Minibinder mutations against a tetrapyrrole methylase domain-containing protein from Euryarchaeota

Target sequence: MIIVGVGAGTGMLTEEGIAKIRAAKLIYGSDRAIELAKPYAAVDAELIEITDYKALRTLPDDAVVLSTGDPLMAGLGYLPGEVIPGISSMQVAFARLKASWTNVAVVNAHGKDHASAISRAVADAAAGHSVFVIADPDFSVAELAKALTAVSADMRIAVCEDLGYSYERVAEGTVVQPPDVRSRLFCVVVGY

Starting binder sequence: SRELNHHAANPDLTPEAKAKFQQMADAYDETAGKQGADSPEAKRLKEEFLDQYDDYIIENLLP

All structures and effects on binding described here were computed with a structure prediction model, and none was measured.

1. Ile57Met + Leu62Asp was predicted to strengthen binding. Met57, in the binder's third helix, kept isoleucine's contact with target Tyr78. In the binder's tail, Leu62 had rested on target Tyr53, Gly75, Leu76 and Tyr78. The pose shifted, and Asp62 lay against target His110 and Ile134, hydrogen bonding backbone to backbone with Ala74. Binder Leu61 moved onto target Tyr53 and Gly75, plausibly keeping that hydrophobic patch covered. This design became the reference.

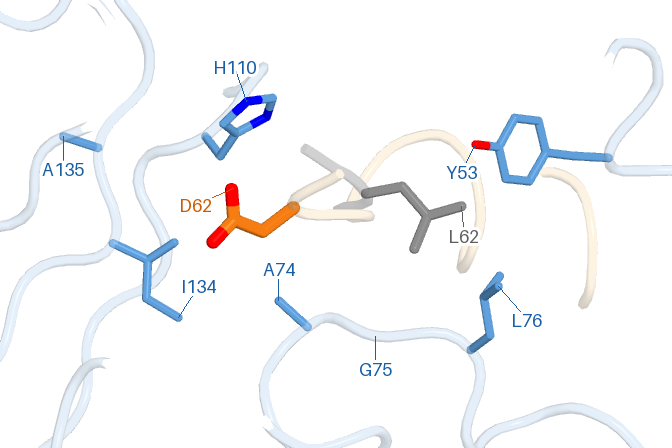
Leu62Asp near target Tyr53, Ala74, His110 and Ile134, with the old side chain gray, the new one orange and target residues blue. These views use one predicted model apiece and draw its polar contacts as dashes; some don't hold up in repeat predictions, and the text doesn't count them.

2. With Leu50Phe + Asp54Asn + Leu61Phe, predicted affinity fell sharply. The model could not place the binder reliably. In the reference, third-helix residues Leu50 and Asp54 both met target Arg57, the aspartate through a salt bridge that neutral asparagine cannot form. Lost charge or crowding by either phenylalanine could have been responsible.

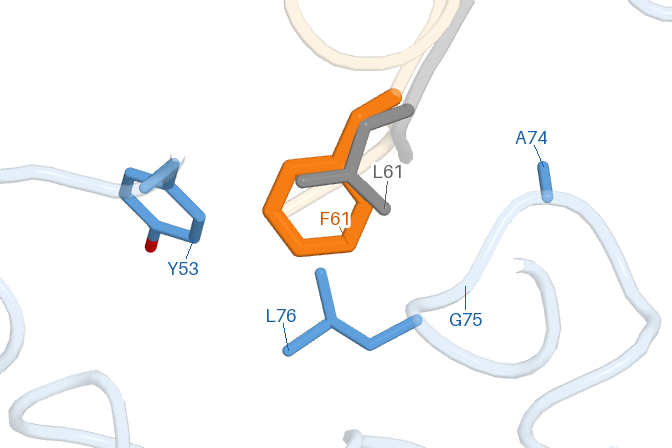
Leu61Phe beside target Tyr53, Ala74, Gly75 and Leu76.

3. Asp12His + Glu59Asp was expected to give a weaker binder. Both binder positions were peripheral: loop residue 12 went from brushing target Lys112 to brushing Val106, and the shorter Asp59 grazed target Gly111 but no longer His110. Binder Asp62 even gained a hydrogen bond to target His110, so the contacts offered no clear explanation.

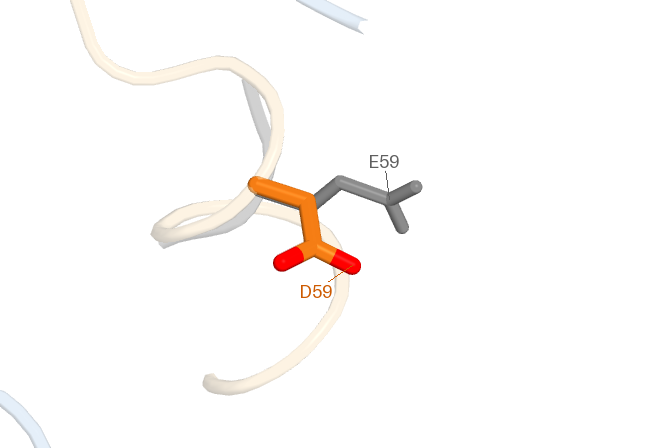
Glu59Asp, with no target residue near enough to draw.

4. Met57Trp + Asp62Met + Pro63Ser was much less likely to bind, by the model. No dependable pose emerged. The mutations put a bulky ring where methionine had met target Tyr78, removed the acid beside target His110, and loosened the terminal residue, whose backbone had bonded to target Thr68. Their effects could not be separated.

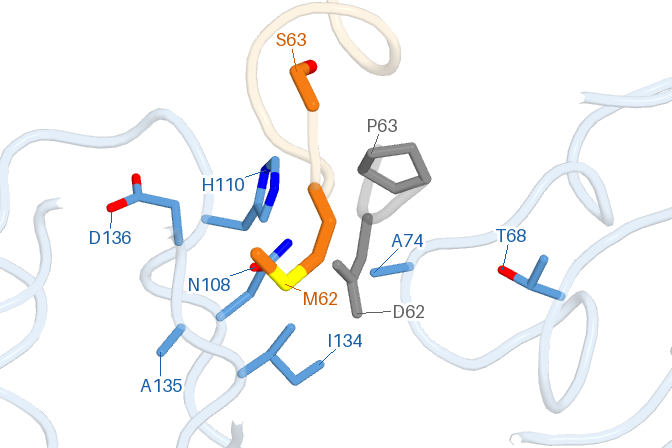
Asp62Met and Pro63Ser, overlaid on the earlier pose, near target Thr68, Ala74, His110 and Ile134.

5. Ile58Gln + Asn60Glu + Asp62Leu was predicted to weaken binding greatly. The complex was too uncertain to read. Binder Ile58 had packed against target Tyr53 and Lys54, a surface that polar glutamine may suit poorly, while Asn60 had bonded through its backbone to target Asn108. Leu62 had been tolerated in the starting binder, so it seemed unlikely to be the whole cause.

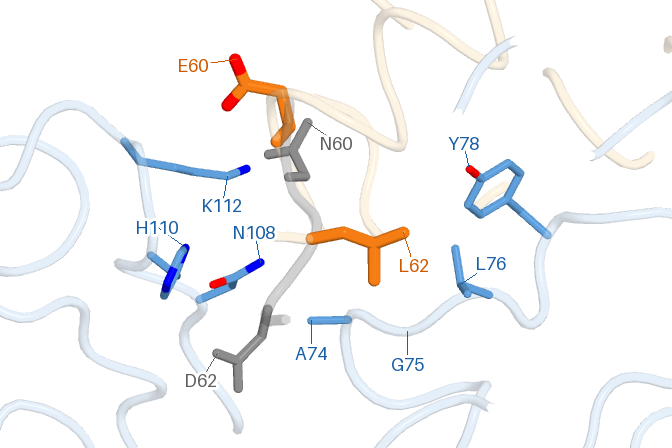
Asp62Leu and Asn60Glu, overlaid on the earlier pose, near target Ala74, Asn108, His110 and Lys112.

6. Predicted affinity fell with Asp55Ile + Glu59Gln + Leu61Met. Met61 preserved leucine's contacts with target Tyr53, Gly75, Leu76 and His110, and Gln59 remained marginal. Ile55, on the third helix, still touched target Lys54 but could not form aspartate's salt bridge. Binder Asp54 also stopped packing against target Lys54 and Arg57, suggesting a looser hold on these basic residues.

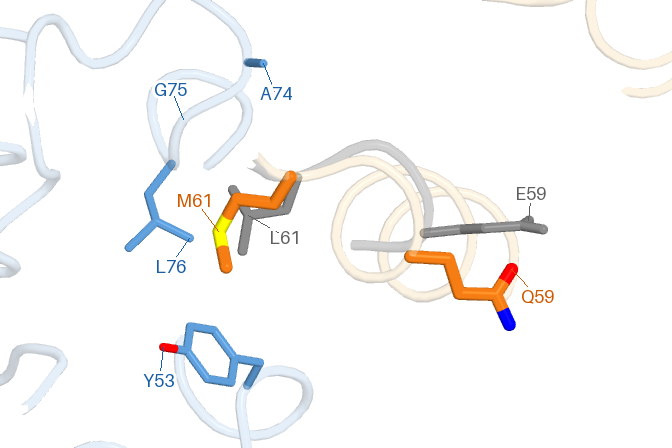
Leu61Met and Glu59Gln, with target Tyr53, Ala74, Gly75 and Leu76.

7. Tyr56Trp + Ile58Val + Leu61Ile was less likely to bind, by the model. Trp56 lost tyrosine's faint contact with target Lys112. Val58, a carbon shorter than isoleucine, kept target Tyr53 but no longer reached Lys54. Ile61 added target Ala74 and Tyr78 to its neighbors, a reminder that touching more residues need not improve a design.

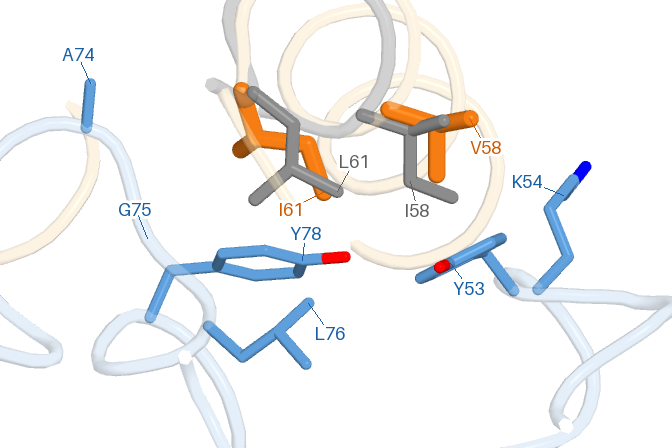
Leu61Ile and Ile58Val among target Tyr53, Lys54, Ala74, Leu76 and Tyr78.

8. Leu50Met + Tyr53Ile + Glu59Tyr was predicted to weaken binding. Met50 stayed on target Arg57, while binder Ile53 lost a light touch on target Tyr78. Tyr59 reached further than glutamate, lying against target Gly111 and Lys112 and hydrogen bonding to the latter's backbone. However, binder Asp54 and Asp55 lost packing on target Arg57 and Lys54, respectively, perhaps offsetting that gain.

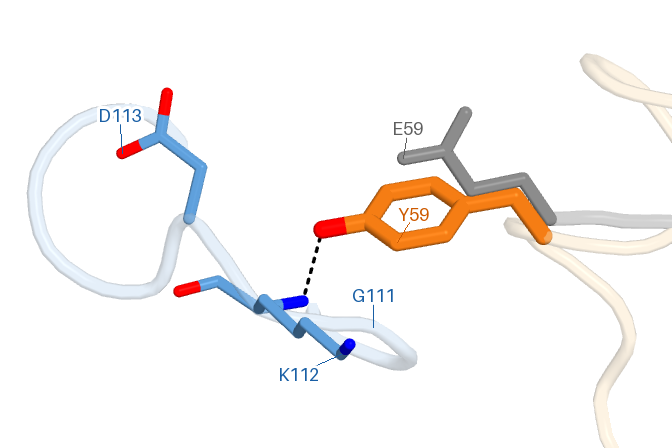
Glu59Tyr beside target Gly111, Lys112 and Asp113.

9. Asp54Val + Ile58Tyr + Asp62Phe was expected to be a far weaker binder. The model settled on no trustworthy arrangement. Valine removed the charge that had paired with target Arg57, and large rings replaced the compact side chains facing target Tyr53 and His110. Either kind of change could have disrupted the fit.

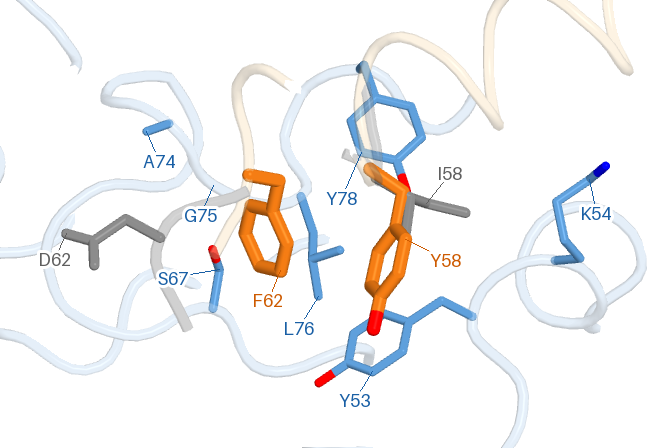
Asp62Phe and Ile58Tyr, overlaid on the earlier pose, near target Tyr53, Lys54, Ala74 and Tyr78.

10. Predicted affinity dropped steeply with Asp54Trp + Asn60Leu. Trp54 spread over target Arg57, Tyr78, Leu79 and Pro80, but the salt bridge was gone, and binder Leu50 lost its contact with target Arg57. Leu60 kept the backbone bond to target Asn108 while leaving Lys112. Extra hydrophobic contact apparently did not compensate for these losses.

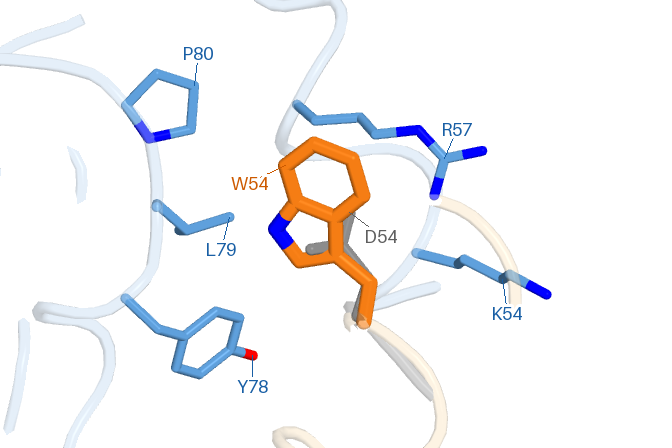
Asp54Trp with target Lys54, Arg57, Tyr78, Leu79 and Pro80.

11. Ile58Ala + Glu59Gln + Asn60His was predicted to weaken binding. His60 retained asparagine's contacts with target Asn108 and Lys112, and Gln59 stayed at the margin. Ala58 only grazed target Tyr53 and Tyr78, where isoleucine had sat against Tyr53 and Lys54. That missing hydrophobic bulk was the likeliest cause.

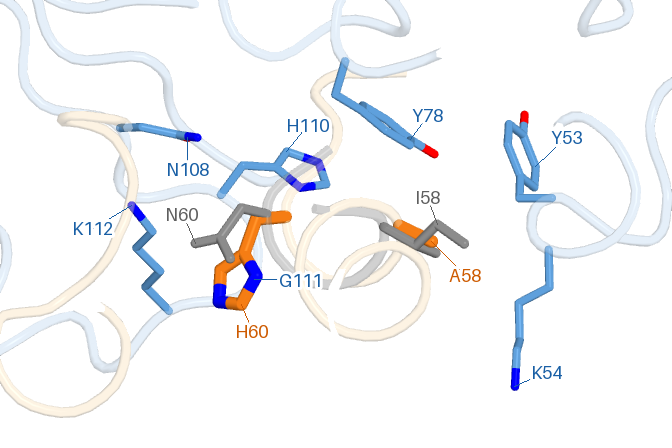
Asn60His and Ile58Ala near target Tyr53, Lys54, Asn108 and Lys112.

12. Leu50Pro + Pro63Asp was expected to give a weaker binder. The terminal Asp63 gave up proline's packing on target His110 but hydrogen bonded to target Tyr53 and Thr68. Pro50 still touched target Arg57. The contacts did not explain the decline, though proline lacks a backbone NH and may have strained the third helix.

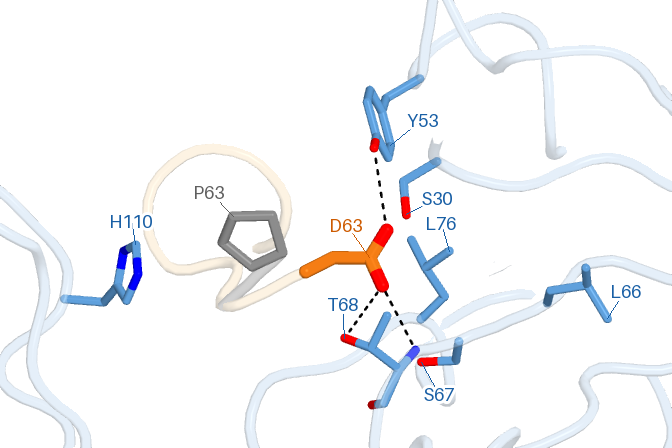
Pro63Asp near target Ser30, Tyr53, Thr68 and His110.

13. His7Asn + Asp51Thr left predicted affinity about unchanged, and the reference was kept. Asn7, in the first helix, lost histidine's glancing contact with target Tyr78. Thr51 lost both the salt bridge and the backbone hydrogen bond to target Lys54, and binder Asp54 and Asp55 stopped packing on that lysine. These contacts therefore appeared dispensable: a visible salt bridge need not contribute much.

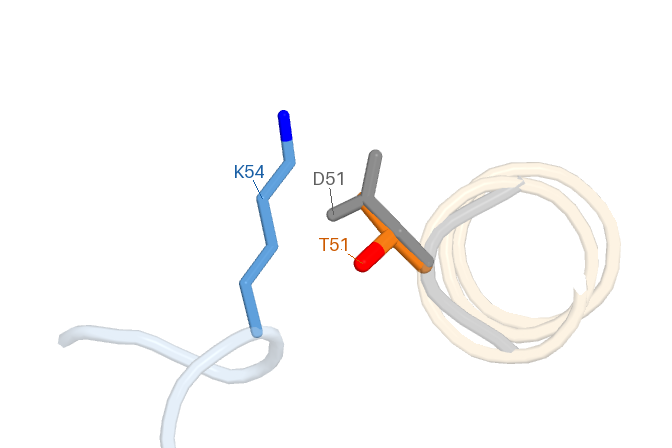
Asp51Thr beside target Lys54.

14. Ile58Val + Asp62Ile + Pro63Asp was less likely to bind, by the model. The pose shifted: Ile62 settled on target Leu76 and Tyr78, while Asp63 took over Asp62's place at target Ala74, His110 and Ile134, suggesting that this site favors an aspartate. Binder Leu61 left target Tyr53, and Val58 again fell short of target Lys54, so poorer hydrophobic packing may have been the cost.

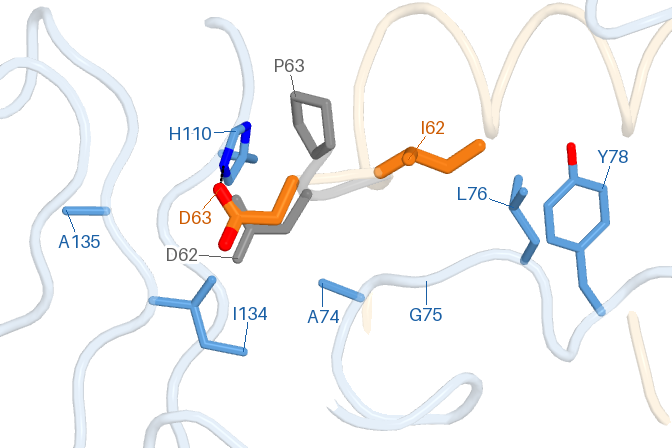
Asp62Ile and Pro63Asp near target Ala74, Leu76, Tyr78, His110 and Ile134.

15. Predicted affinity rose with Thr14Ser + Asn60His + Pro63Gln. Loop residue 14 made no lasting target contact before or after. His60 kept the backbone bond to target Asn108 but left Lys112. Gln63 traded proline's backbone bond to target Thr68 and packing on His110 for a side-chain hydrogen bond to Thr68, which may have helped. Binder Asp62 also bonded to target His110, although it had done so in less favorable variants too. This design became the reference.

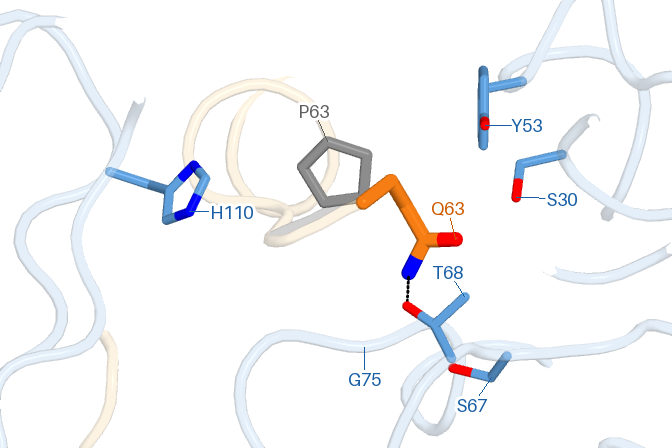
Pro63Gln near target Ser30, Tyr53, Thr68 and His110.

16. Asp54Asn + Glu59Ala + Gln63Ile was predicted to weaken binding severely. The pose moved, and Asn54 merely skimmed target Arg57, Tyr78 and Leu79, without aspartate's salt bridge. Binder Leu50 also left target Arg57. Ile63 lay on target Tyr53 instead of bonding to Thr68, and Ala59 remained peripheral. As in rounds 2, 9 and 10, a large predicted loss accompanied the removal of Asp54.

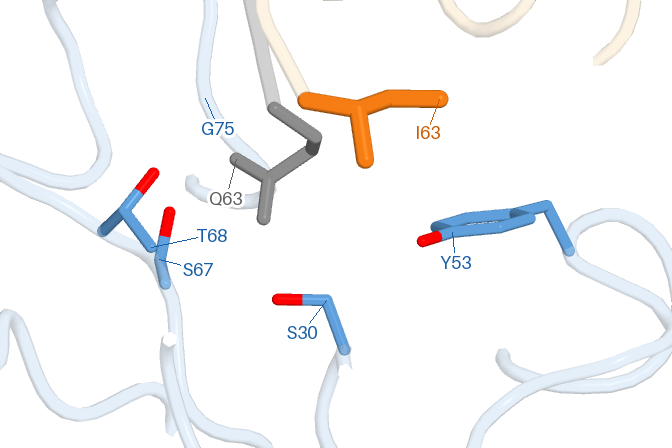
Gln63Ile near target Ser30, Tyr53, Thr68 and Gly75.

17. Arg2Pro + Ala8Val + Pro11Phe was expected to be a stronger binder. First-helix positions 2 and 8 had no persistent target contact in either design. In the following loop, Pro11 had none either, but Phe11 rested on target Leu72, Gly77 and Tyr78, a surface suited to an aromatic ring. Binder Asp12 gained a salt bridge to target Arg120, and Glu59 packed against target Lys112. The added patch probably helped, though no mutation was tested alone. This design became the reference.

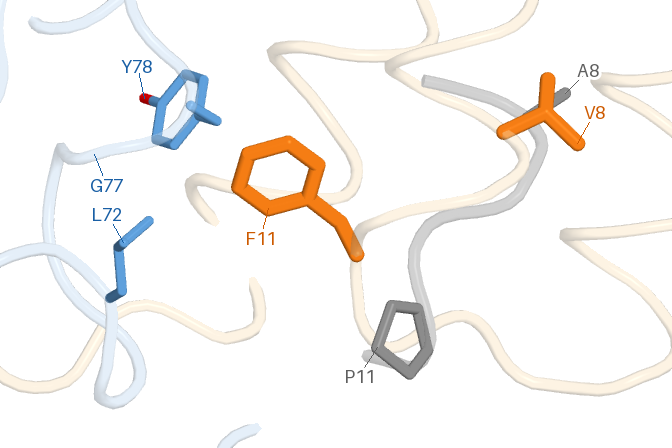
Pro11Phe and Ala8Val, with the old binder overlaid on the new pose, near target Leu72, Gly77 and Tyr78.

The round 17 design was the best overall, carrying the mutations of rounds 1, 15 and 17. It had a confidently modelled interface and was expected to be a far stronger binder than the starting design.

Final binder sequence: SPELNHHVANFDLSPEAKAKFQQMADAYDETAGKQGADSPEAKRLKEEFLDQYDDYMIEHLDQ

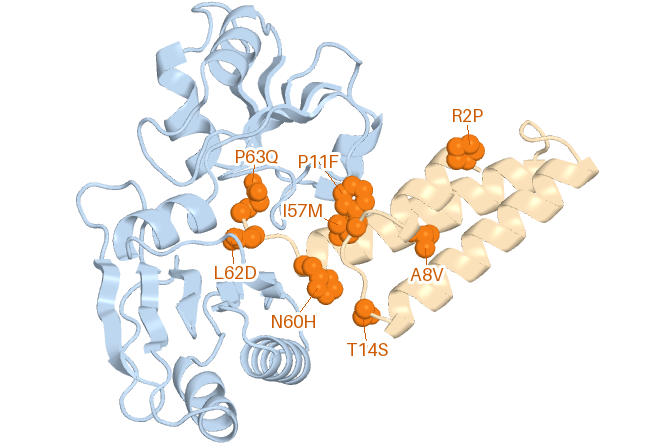
The whole final complex, with the target pale blue, the binder pale orange and side chains that differ from the start as orange spheres.

The predictions favored an interface carried by the binder's third helix and tail, with some uncertainty about individual residues because mutations always came in groups. The clearest preference was for an acid, Asp54, opposite target Arg57. Binder Asp55 paired with target Lys54, while Asp51 seemed optional. Medium-sized hydrophobic side chains suited the neighboring surface: binder Met57 on target Tyr78, Ile58 on target Tyr53 and Lys54, and Leu61 on target Tyr53, Gly75 and Leu76.

Toward the binder's end, the model favored backbone bonds from positions 60 to 62 to target Asn108, His110 and Ala74, with Asp62 beside target His110 and polar Gln63 reaching target Thr68. It also favored a second patch, with aromatic Phe11 on target Leu72, Gly77 and Tyr78 and acidic Asp12 at target Arg120.

By these predictions, the changes to avoid were neutralizing binder position 54, making 58 smaller, polar or aromatic, placing a hydrophobic residue at 62, and crowding 57 or 61 with a large ring.